User: How does this starting minibinder sit on its target, general stress protein 26 from Alphaproteobacteria?

Target: MTKDHHDDTDMTPAEVQDRIWELAKKIDICMFTTWDGERQRSRPLSARVHRDQHAIYFLVDIEGHKNGEIERYPFVSLAWVDSGGHKYAVISGKAKLSNDRGKITELWSDWDKAWWEDANDPDIRLITVTPEDGELWDSPNRAVSLAKMAFAAVTGATPDMGDNAKVDL

Starting design: SEFRREVRRLQREFAEWMRENEPSAEELVRALRELREAFAAQADNPSERAFMQWSLLELAVLARAYIERLEREAQ

Predicted starting complex, target first:
């Protein structure tokens, strides 16, 4: 299995980075994958994407099983999927669990009242993921992709099914 | 299971209520909290608790997307 992001598209590494951050922020919910000492475990979490801080934050309950996993095995994978648009982004990075009340208060929004009374709730903890690399699968348009496949069937040409690229973050 | 069917039913009712009543962000947050409390009272095991938490997260994303769309259209 071989990847070569320079042969895949006209996209520069900077453009791939931009797309990964944009998709992560737009899609919001990611599959958050940890190692528990025996196997990978994944669960959906709402990601608070802050490119300007080179960080992705999660507000979680103190009693989550993933908290102990992250403290022992901090390398995690975050995956965003928009299957309707055939877009996928994956970010790998290092997670840190903390009780940083200043950052928790900064990240707090009124939507969080669905889960906690206010930002001072002692059960809230912060997971900070520092991205290290990312990978993008970005189909330009489903309707265009279907048209290219129909065109290829008539002409024998191989359709361009979209782009895949990997970059350091 | 009967719990999972009830959660799915309430998810559909939430979506219908949102379309029919055009609630504010504050009303949506209140409704999500009420659903969370109702589901928590009914979940009998860890699997049901995980299912309800996931279902609430999906509704929250739907509600936020609805408000964001309204805000974009107002610009």
């Amino acid at each position: 299995m071989t990847k070569d992001h320079h042969d895949d598209t006209d996209m520069t590494p900077a453009e791939v980075q931009d797309r990964i951050w944009e998709l992560a922020k737009k899609i919001d919910i990611c599959m958050f994958t940890t190692w528990d000492g025996e196997r990978q475990r994944s669960r959906p979490l709402s990601a608070r994407v802050h490119r300007d801080q080179h960080a992705i934050y999660f507000l979680v309950d103190i009693e989550g099983h993933k908290n102990g996993e992250i403290e022992r095995y901090p390398f995690v994978s975050l995956a965003w999927v928009d299957s309707g648009g055939h877009k996928y982004a994956v970010i790998s990075g290092k997670a840190k669990l903390s009780n940083d009340r200043g950052k928790i208060t900064e990240l707090w929004s009124d939507w969080d009242k669905a889960w906690w009374e206010d930002a001072n709730d002692p059960d809230i903890r912060l997971i900070t993921v520092t991205p290290e690399d990312g990978e993008l699968w970005d189909s330009p348009n489903r309707a265009v992709s279907l048209a290219k496949m129909a065109f290829a069937a008539v002409t024998g040409a191989t359709p361009d099914m979209g782009d895949n690229a990997k970059v350091d973050l | 299971s009967e719990f999972r069917r009830e959660v799915r039913r309430l998810q559909r009712e939430f979506a219908e209520w949102m379309r029919e009543n055009e609630p504010s962000a504050e009303e949506l947050v209140r409704a999500l909290r009420e659903l969370r409390e109702a589901f928590a009272a009914q979940a009998d095991n860890p699997s049901e608790r995980a299912f309800m938490q996931w279902s609430l997260l999906e509704l929250a994303v739907l509600a936020r997307a609805y408000i964001e769309r309204l805000e974009r259209e107002a610009q």

Reply: All structures and binding effects here are computed, with none measured in a laboratory. The binder's second and third helices form the interface. Its Ala25, Leu28, Val29, Leu32, Ala63, Arg64 and Ile67 gather around the target's Trp111, while Arg36 and Ala60 meet target Trp115. Binder Trp54, Leu57 and Val61 cover a strand patch made of target Ile29, Pro44 and Leu45. Each step mutates the binder and is compared with the reference, the best design so far.

User: Binder Arg33 hydrogen-bonds to the target's Lys113 backbone, touches Ala114 and forms a salt bridge with Glu117. Arg64 pairs with target Asp28 and lies against Trp111. Evaluate the predicted effect of Arg33 to Ile with Arg64 to Lys.

Reply: Predicted affinity decreases, and the variant has no reliable placement. Isoleucine cannot make Arg33's polar bonds, and lysine keeps the charge but is shorter than arginine. Either could matter.

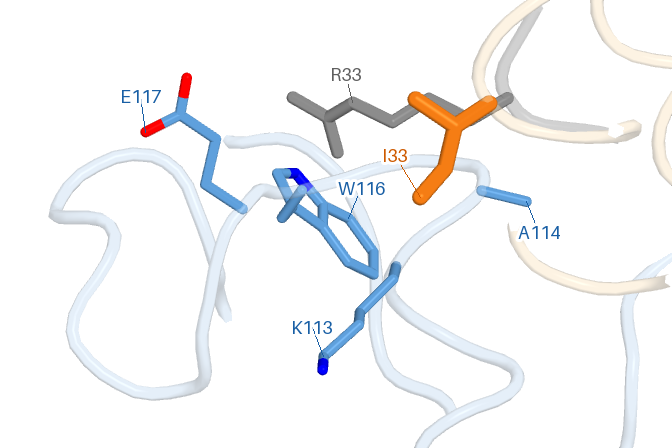
Arg33 to Ile near target Lys113, Ala114 and Glu117, with the old side chain gray, the new one orange and the target blue. These views use one predicted model apiece and draw its polar contacts as dashes; the text counts only contacts that most of the models share.

User: Leu32, like Arg64, rests on target Trp111. Would Leu32 to Phe with Arg64 to Ile be predicted to bind less well than the reference?

Reply: Yes, far less well, with the pose uncertain. Phenylalanine may crowd the tryptophan, and isoleucine cannot pair with target Asp28.

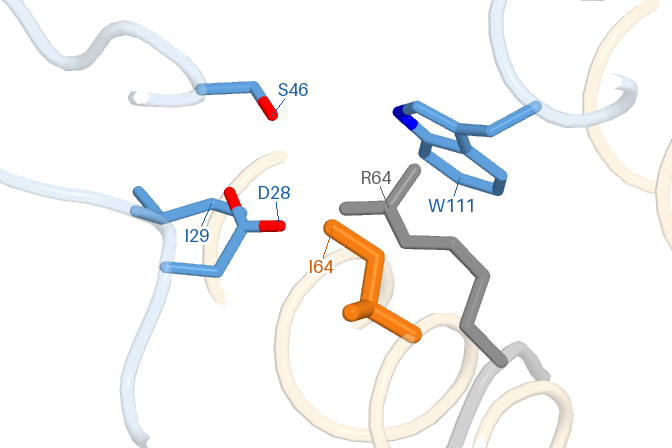
Arg64 to Ile beside target Asp28 and Trp111.

User: Val29 touches target Trp111 and Lys113. What affinity change is expected for Val29 to Met with Leu32 to Asn?

Reply: A large decrease. No dependable pose emerges, but polar asparagine probably covers the tryptophan ring poorly, and methionine may be too long.

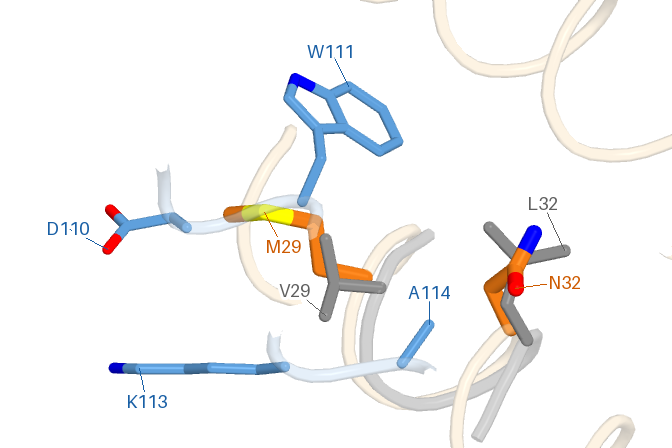
Val29 to Met and Leu32 to Asn, overlaid on the earlier pose near target Trp111 and Lys113.

User: Ala60 sits against target Trp115. Does Ala60 to Ile, with Arg33 to Gly and Arg64 to Met, strengthen or weaken the modelled complex?

Reply: It weakens it greatly, leaving the binder's position unresolved. Both arginine salt bridges become impossible, glycine tends to loosen helices, and isoleucine may not fit alanine's space.

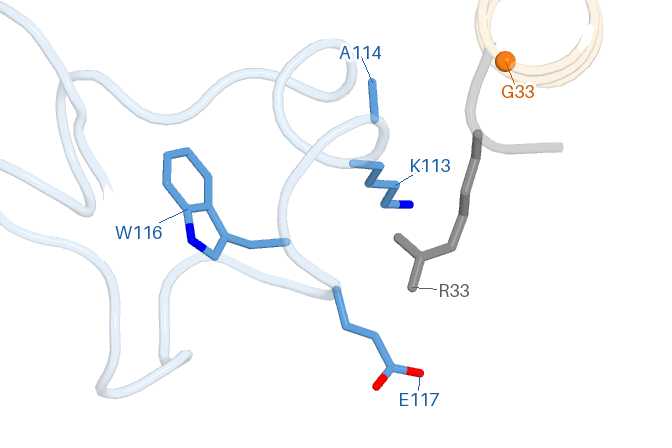
Arg33 to Gly near target Lys113, Ala114 and Glu117.

User: Leu57 contacts target Ile29 and Leu45, and Ala63 contacts Trp111. Evaluate Arg33 to Lys, Leu57 to Phe and Ala63 to Gly together.

Reply: Computed affinity decreases, and the docking is unsettled. Lysine may not reproduce arginine's hydrogen bonding, phenylalanine adds bulk, and glycine removes a methyl group beside the tryptophan. Their effects cannot be separated.

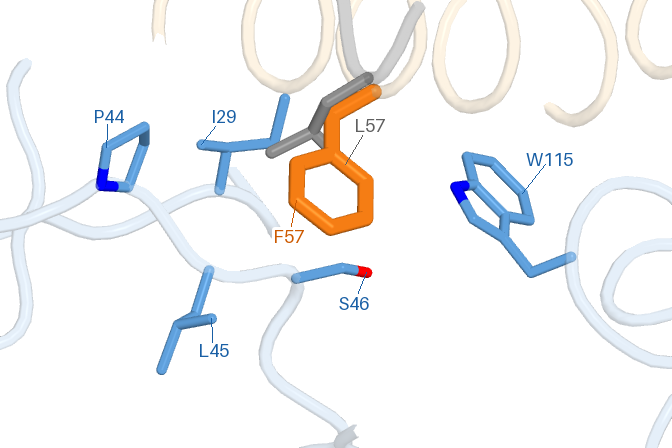
Leu57 to Phe by target Ile29, Pro44 and Leu45.

User: Val29 and Arg33 both meet target Lys113. Would Val29 to Met with Arg33 to Tyr bind less well?

Reply: Yes, much less well by prediction, without a trustworthy pose. Tyrosine offers no positive charge to target Glu117, though methionine may also contribute.

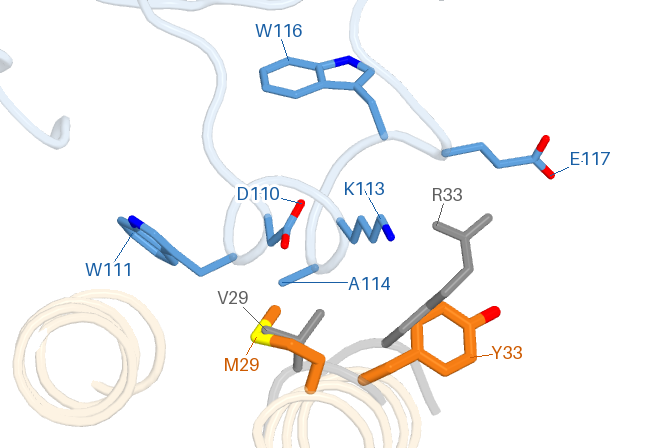
Val29 to Met and Arg33 to Tyr near target Trp111, Lys113 and Glu117.

User: Arg36 hydrogen-bonds to the target's Ala114 backbone and leans on Trp115. What change is expected from Arg36 to Lys with Arg64 to Ser?

Reply: A large decrease in affinity, with no clear binding mode. Serine is probably too short to reach target Asp28 or cover Trp111, and lysine lacks the flat guanidinium group that suits aromatic rings.

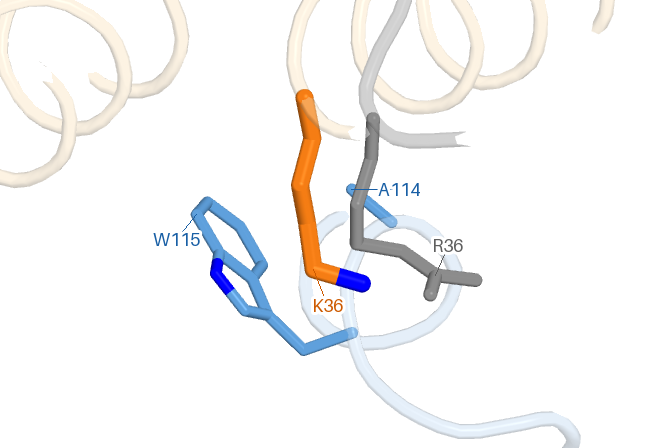
Arg36 to Lys beside target Ala114 and Trp115.

User: Those two arginines each lie against a target tryptophan. Does Arg36 to Leu with Arg64 to Tyr strengthen or weaken the predicted complex?

Reply: It weakens it sharply, and the arrangement is in doubt. Both replacements could pack against a ring, which suggests that the arginines' polar bonds matter too.

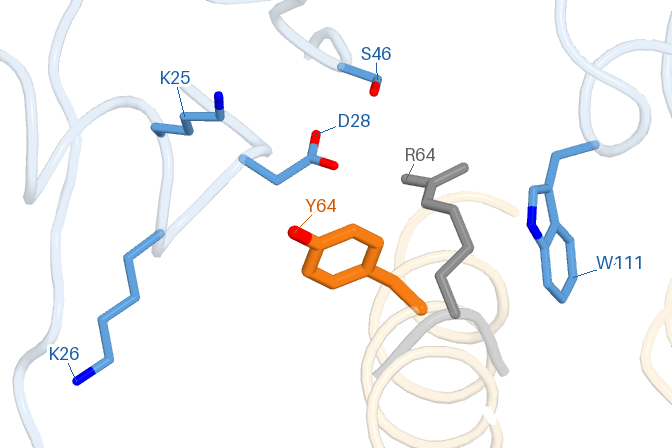
Arg64 to Tyr, overlaid on the earlier pose near target Asp28 and Trp111.

User: Leu56 only grazes target Trp115, while Leu32 covers Trp111 and Leu57 meets Ile29 and Leu45. Evaluate Leu32 to Gln, Leu56 to Val and Leu57 to Val.

Reply: Predicted affinity falls steeply, and the binder finds no convincing seat. Glutamine brings polarity to a greasy contact, while valine is shorter than leucine and less suited to helices. Any of these could contribute.

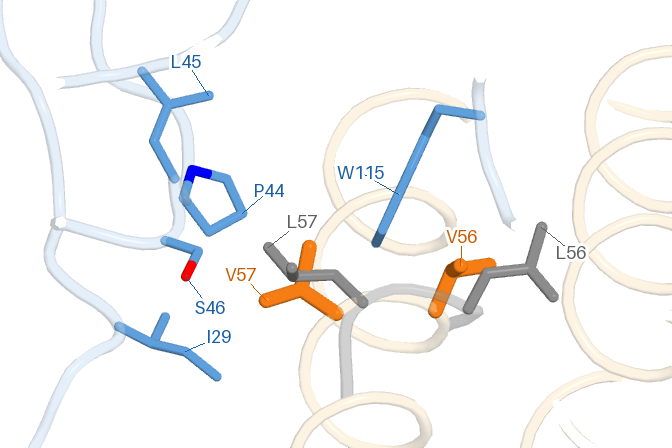
Leu56 to Val and Leu57 to Val near target Ile29, Leu45 and Trp115.

User: Arg33 and Arg36 bond to the target backbone at Lys113 and Ala114. Would mutating both to Tyr be expected to bind less well?

Reply: Yes, far less well, with an unreliable pose. Arginines can donate hydrogen bonds to exposed carbonyls near a helix end, and stiff tyrosines probably cannot match that geometry.

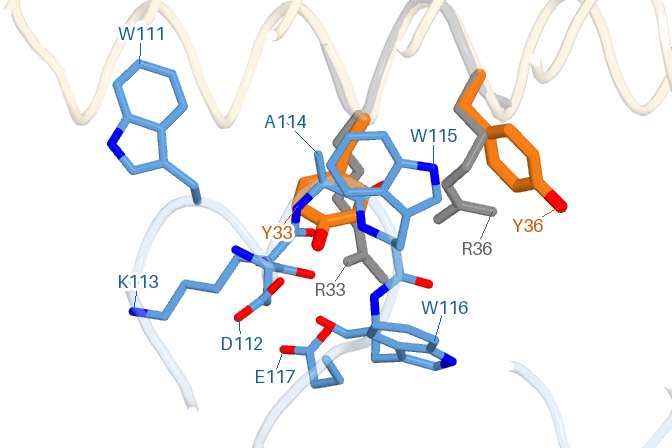
Arg33 to Tyr and Arg36 to Tyr, overlaid on the earlier pose along target Lys113 to Glu117.

User: Leu32 and Arg36 contact target Trp111 and Trp115 respectively. What is expected from Leu32 to His with Arg36 to Ile?

Reply: A large decrease in affinity, and no firm placement. Histidine is more polar than leucine and isoleucine has no side-chain hydrogen-bond donor, so both contacts may suffer.

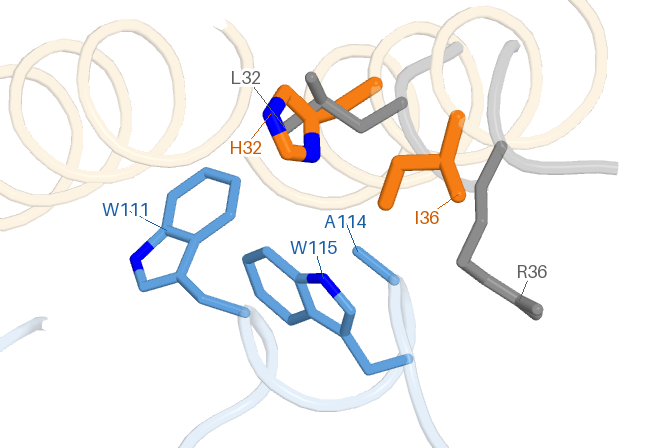
Leu32 to His and Arg36 to Ile by target Trp111, Ala114 and Trp115.

User: Does Arg33 to Ser with Arg36 to Tyr, at the backbone bonds, plus Ala63 to Asn, against target Trp111, strengthen or weaken the modelled complex?

Reply: It weakens it greatly, and the contacts cannot be read. The backbone bonds are plausibly lost, and asparagine may be too large and polar for alanine's spot.

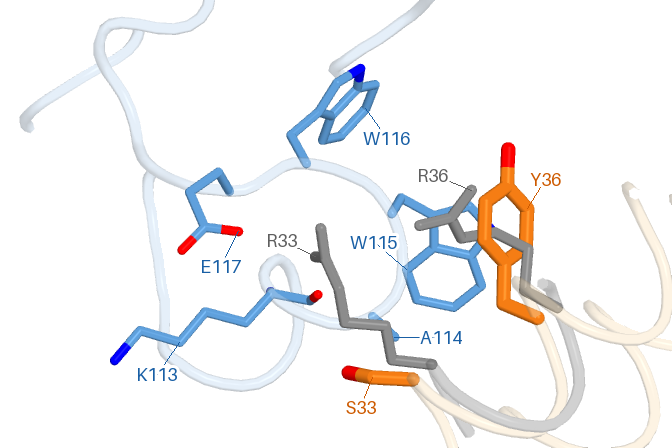
Arg33 to Ser and Arg36 to Tyr, overlaid on the earlier pose near target Lys113, Ala114 and Trp115.

User: In the second helix, Ala25 touches target Trp111, while Glu34 has no lasting target contact. Evaluate Ala25 to Gln with Glu34 to Asp.

Reply: Predicted affinity increases greatly, and this becomes the reference, carrying both mutations forward. Gln25 still meets Trp111, and Asp34 stays clear of the target. The longer glutamine may cover more of the ring, but the contacts do not explain so large a gain, and neither mutation is tested alone.

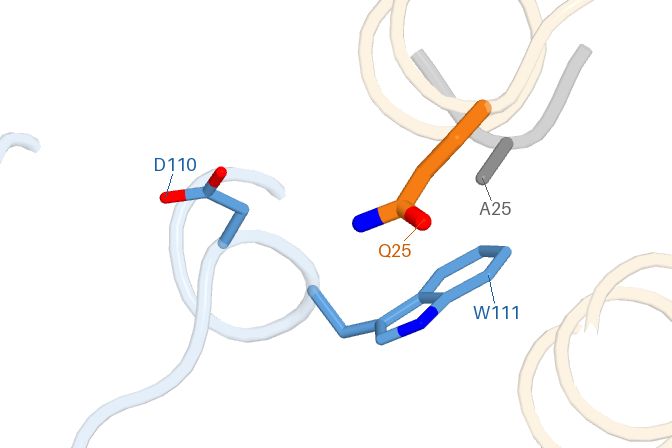
Ala25 to Gln beside target Asp110 and Trp111.

User: Here Leu28 touches target Trp111, Leu57 touches Leu45, and Arg33 still pairs with Glu117. Would Leu28 to Val, Arg33 to Asp and Leu57 to Ile bind less well than this reference?

Reply: Yes, the prediction is far weaker, with no secure pose. Aspartate could repel target Glu117, and the two beta-branched side chains may pack less well than leucines.

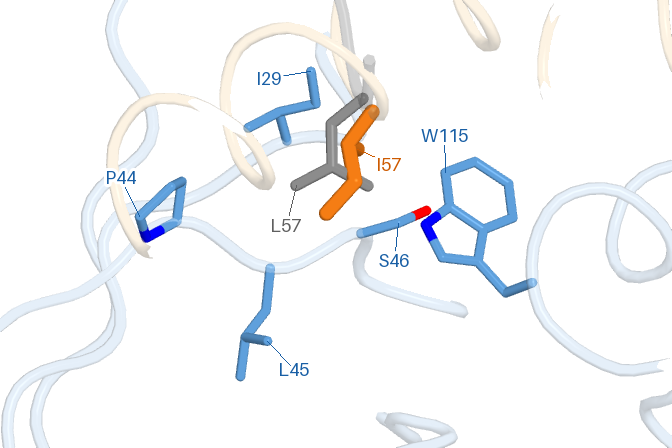
Leu57 to Ile near target Ile29, Pro44 and Leu45.

User: Leu32 and Ile67 both rest on target Trp111. What is expected from Leu32 to Ala with Ile67 to Asp?

Reply: A large decrease in affinity, with the orientation undetermined. Alanine probably leaves a gap, and aspartate puts a charge where a hydrocarbon met the ring.

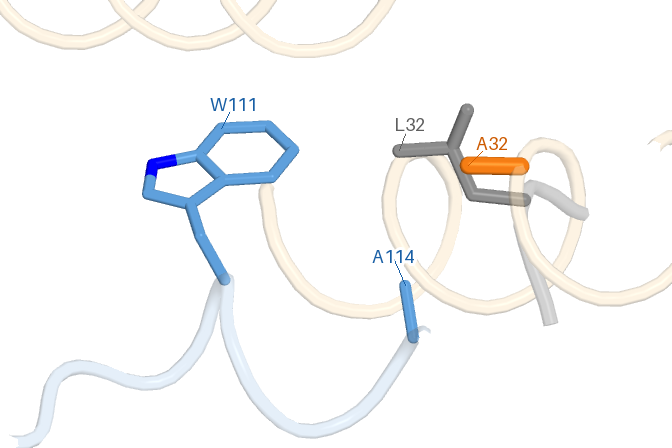
Leu32 to Ala by target Trp111 and Ala114.

User: In the third helix, Ala50 makes no persistent target contact and Trp54 lies on target Pro44. Does Ala50 to Asn with Trp54 to Leu strengthen or weaken the predicted complex?

Reply: It strengthens it, and both mutations enter the reference. Leu54 keeps the Pro44 contact, Asn50 brushes target Arg43 and Pro44, and binder Leu57 now reaches target Trp115. The smaller leucine may let the helix settle closer, though Asn50 could share the credit.

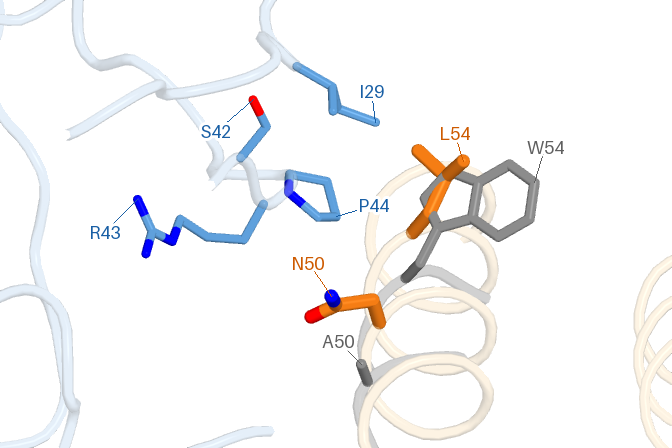
Trp54 to Leu and Ala50 to Asn near target Arg43 and Pro44.

User: Binder Val29 touches target Trp111 and Lys113, Asn45 sits in a loop with no regular target contact, and Val61 touches the target's Asp28 and Ile29. Evaluate Val29 to Ile, Asn45 to Ser and Val61 to Lys.

Reply: Predicted affinity increases, and all three join the reference. The binder's Ile29 keeps valine's contacts and adds target Asp110. Lys61 no longer packs against Asp28, but still lies on the target's Ile29 and hydrogen-bonds to its Ile27 backbone. Ser45 remains off the interface. The added packing and hydrogen bond are plausible causes, though neither is isolated.

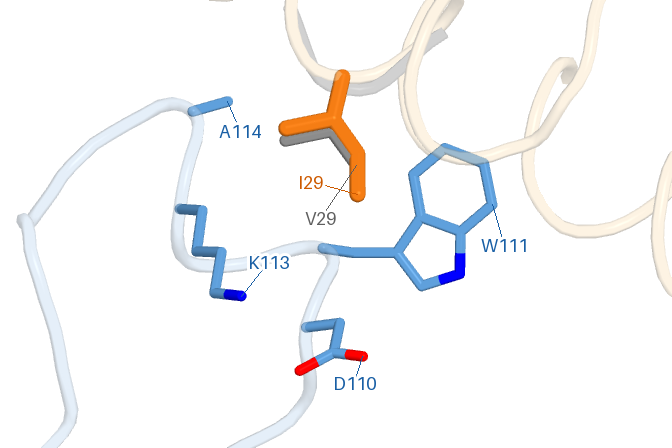
Val29 to Ile beside target Asp110, Trp111 and Lys113.

User: Which design is best overall?

Reply: This last reference, which has a confidently modelled interface and is predicted to bind far better than the start. It carries Gln25, Ile29, Asp34, Ser45, Asn50, Leu54 and Lys61.

Final design: SEFRREVRRLQREFAEWMRENEPSQEELIRALRDLREAFAAQADSPSERNFMQLSLLELAKLARAYIERLEREAQ

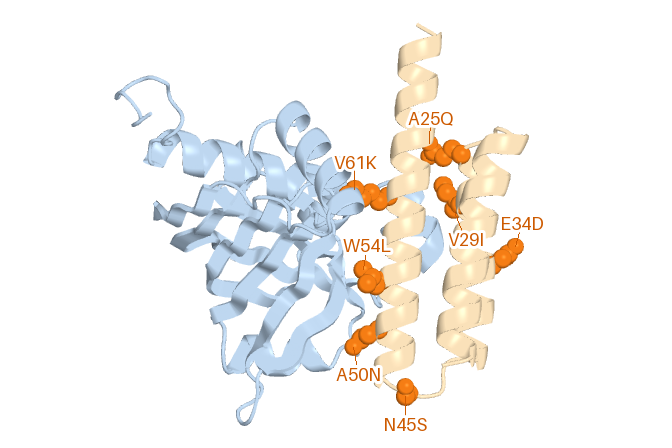
The final complex, with the target pale blue, the binder pale orange and side chains that differ from the start as orange spheres.

User: What does this target want from a binder?

Reply: The predictions favor close, mostly aliphatic packing around target Trp111, from binder Leu28, Ile29, Leu32, Ala63 and Ile67, with Gln25 alongside. Binder Leu57 spans the target's Ile29, Pro44, Leu45 and Trp115. At Trp115, the small Ala60 packs and Gln53 adds a hydrogen bond, while Asn50 and Leu54 meet Pro44.

They also favor long, positively charged side chains that combine packing with polar bonds. Binder Arg33 and Arg36 reach the target backbone at Lys113 and Ala114, Arg64 pairs with Asp28, and Lys61 reaches the Ile27 backbone. Arg33's salt bridge to Glu117 is not seen in the final model, so its backbone bond may matter more.

The changes to avoid are replacing those arginines, even with lysine, altering Leu32 or Leu57, and putting methionine at binder position 29. Every variant with such a change has weaker predicted binding, although each carries other mutations, so no single position is shown to be essential.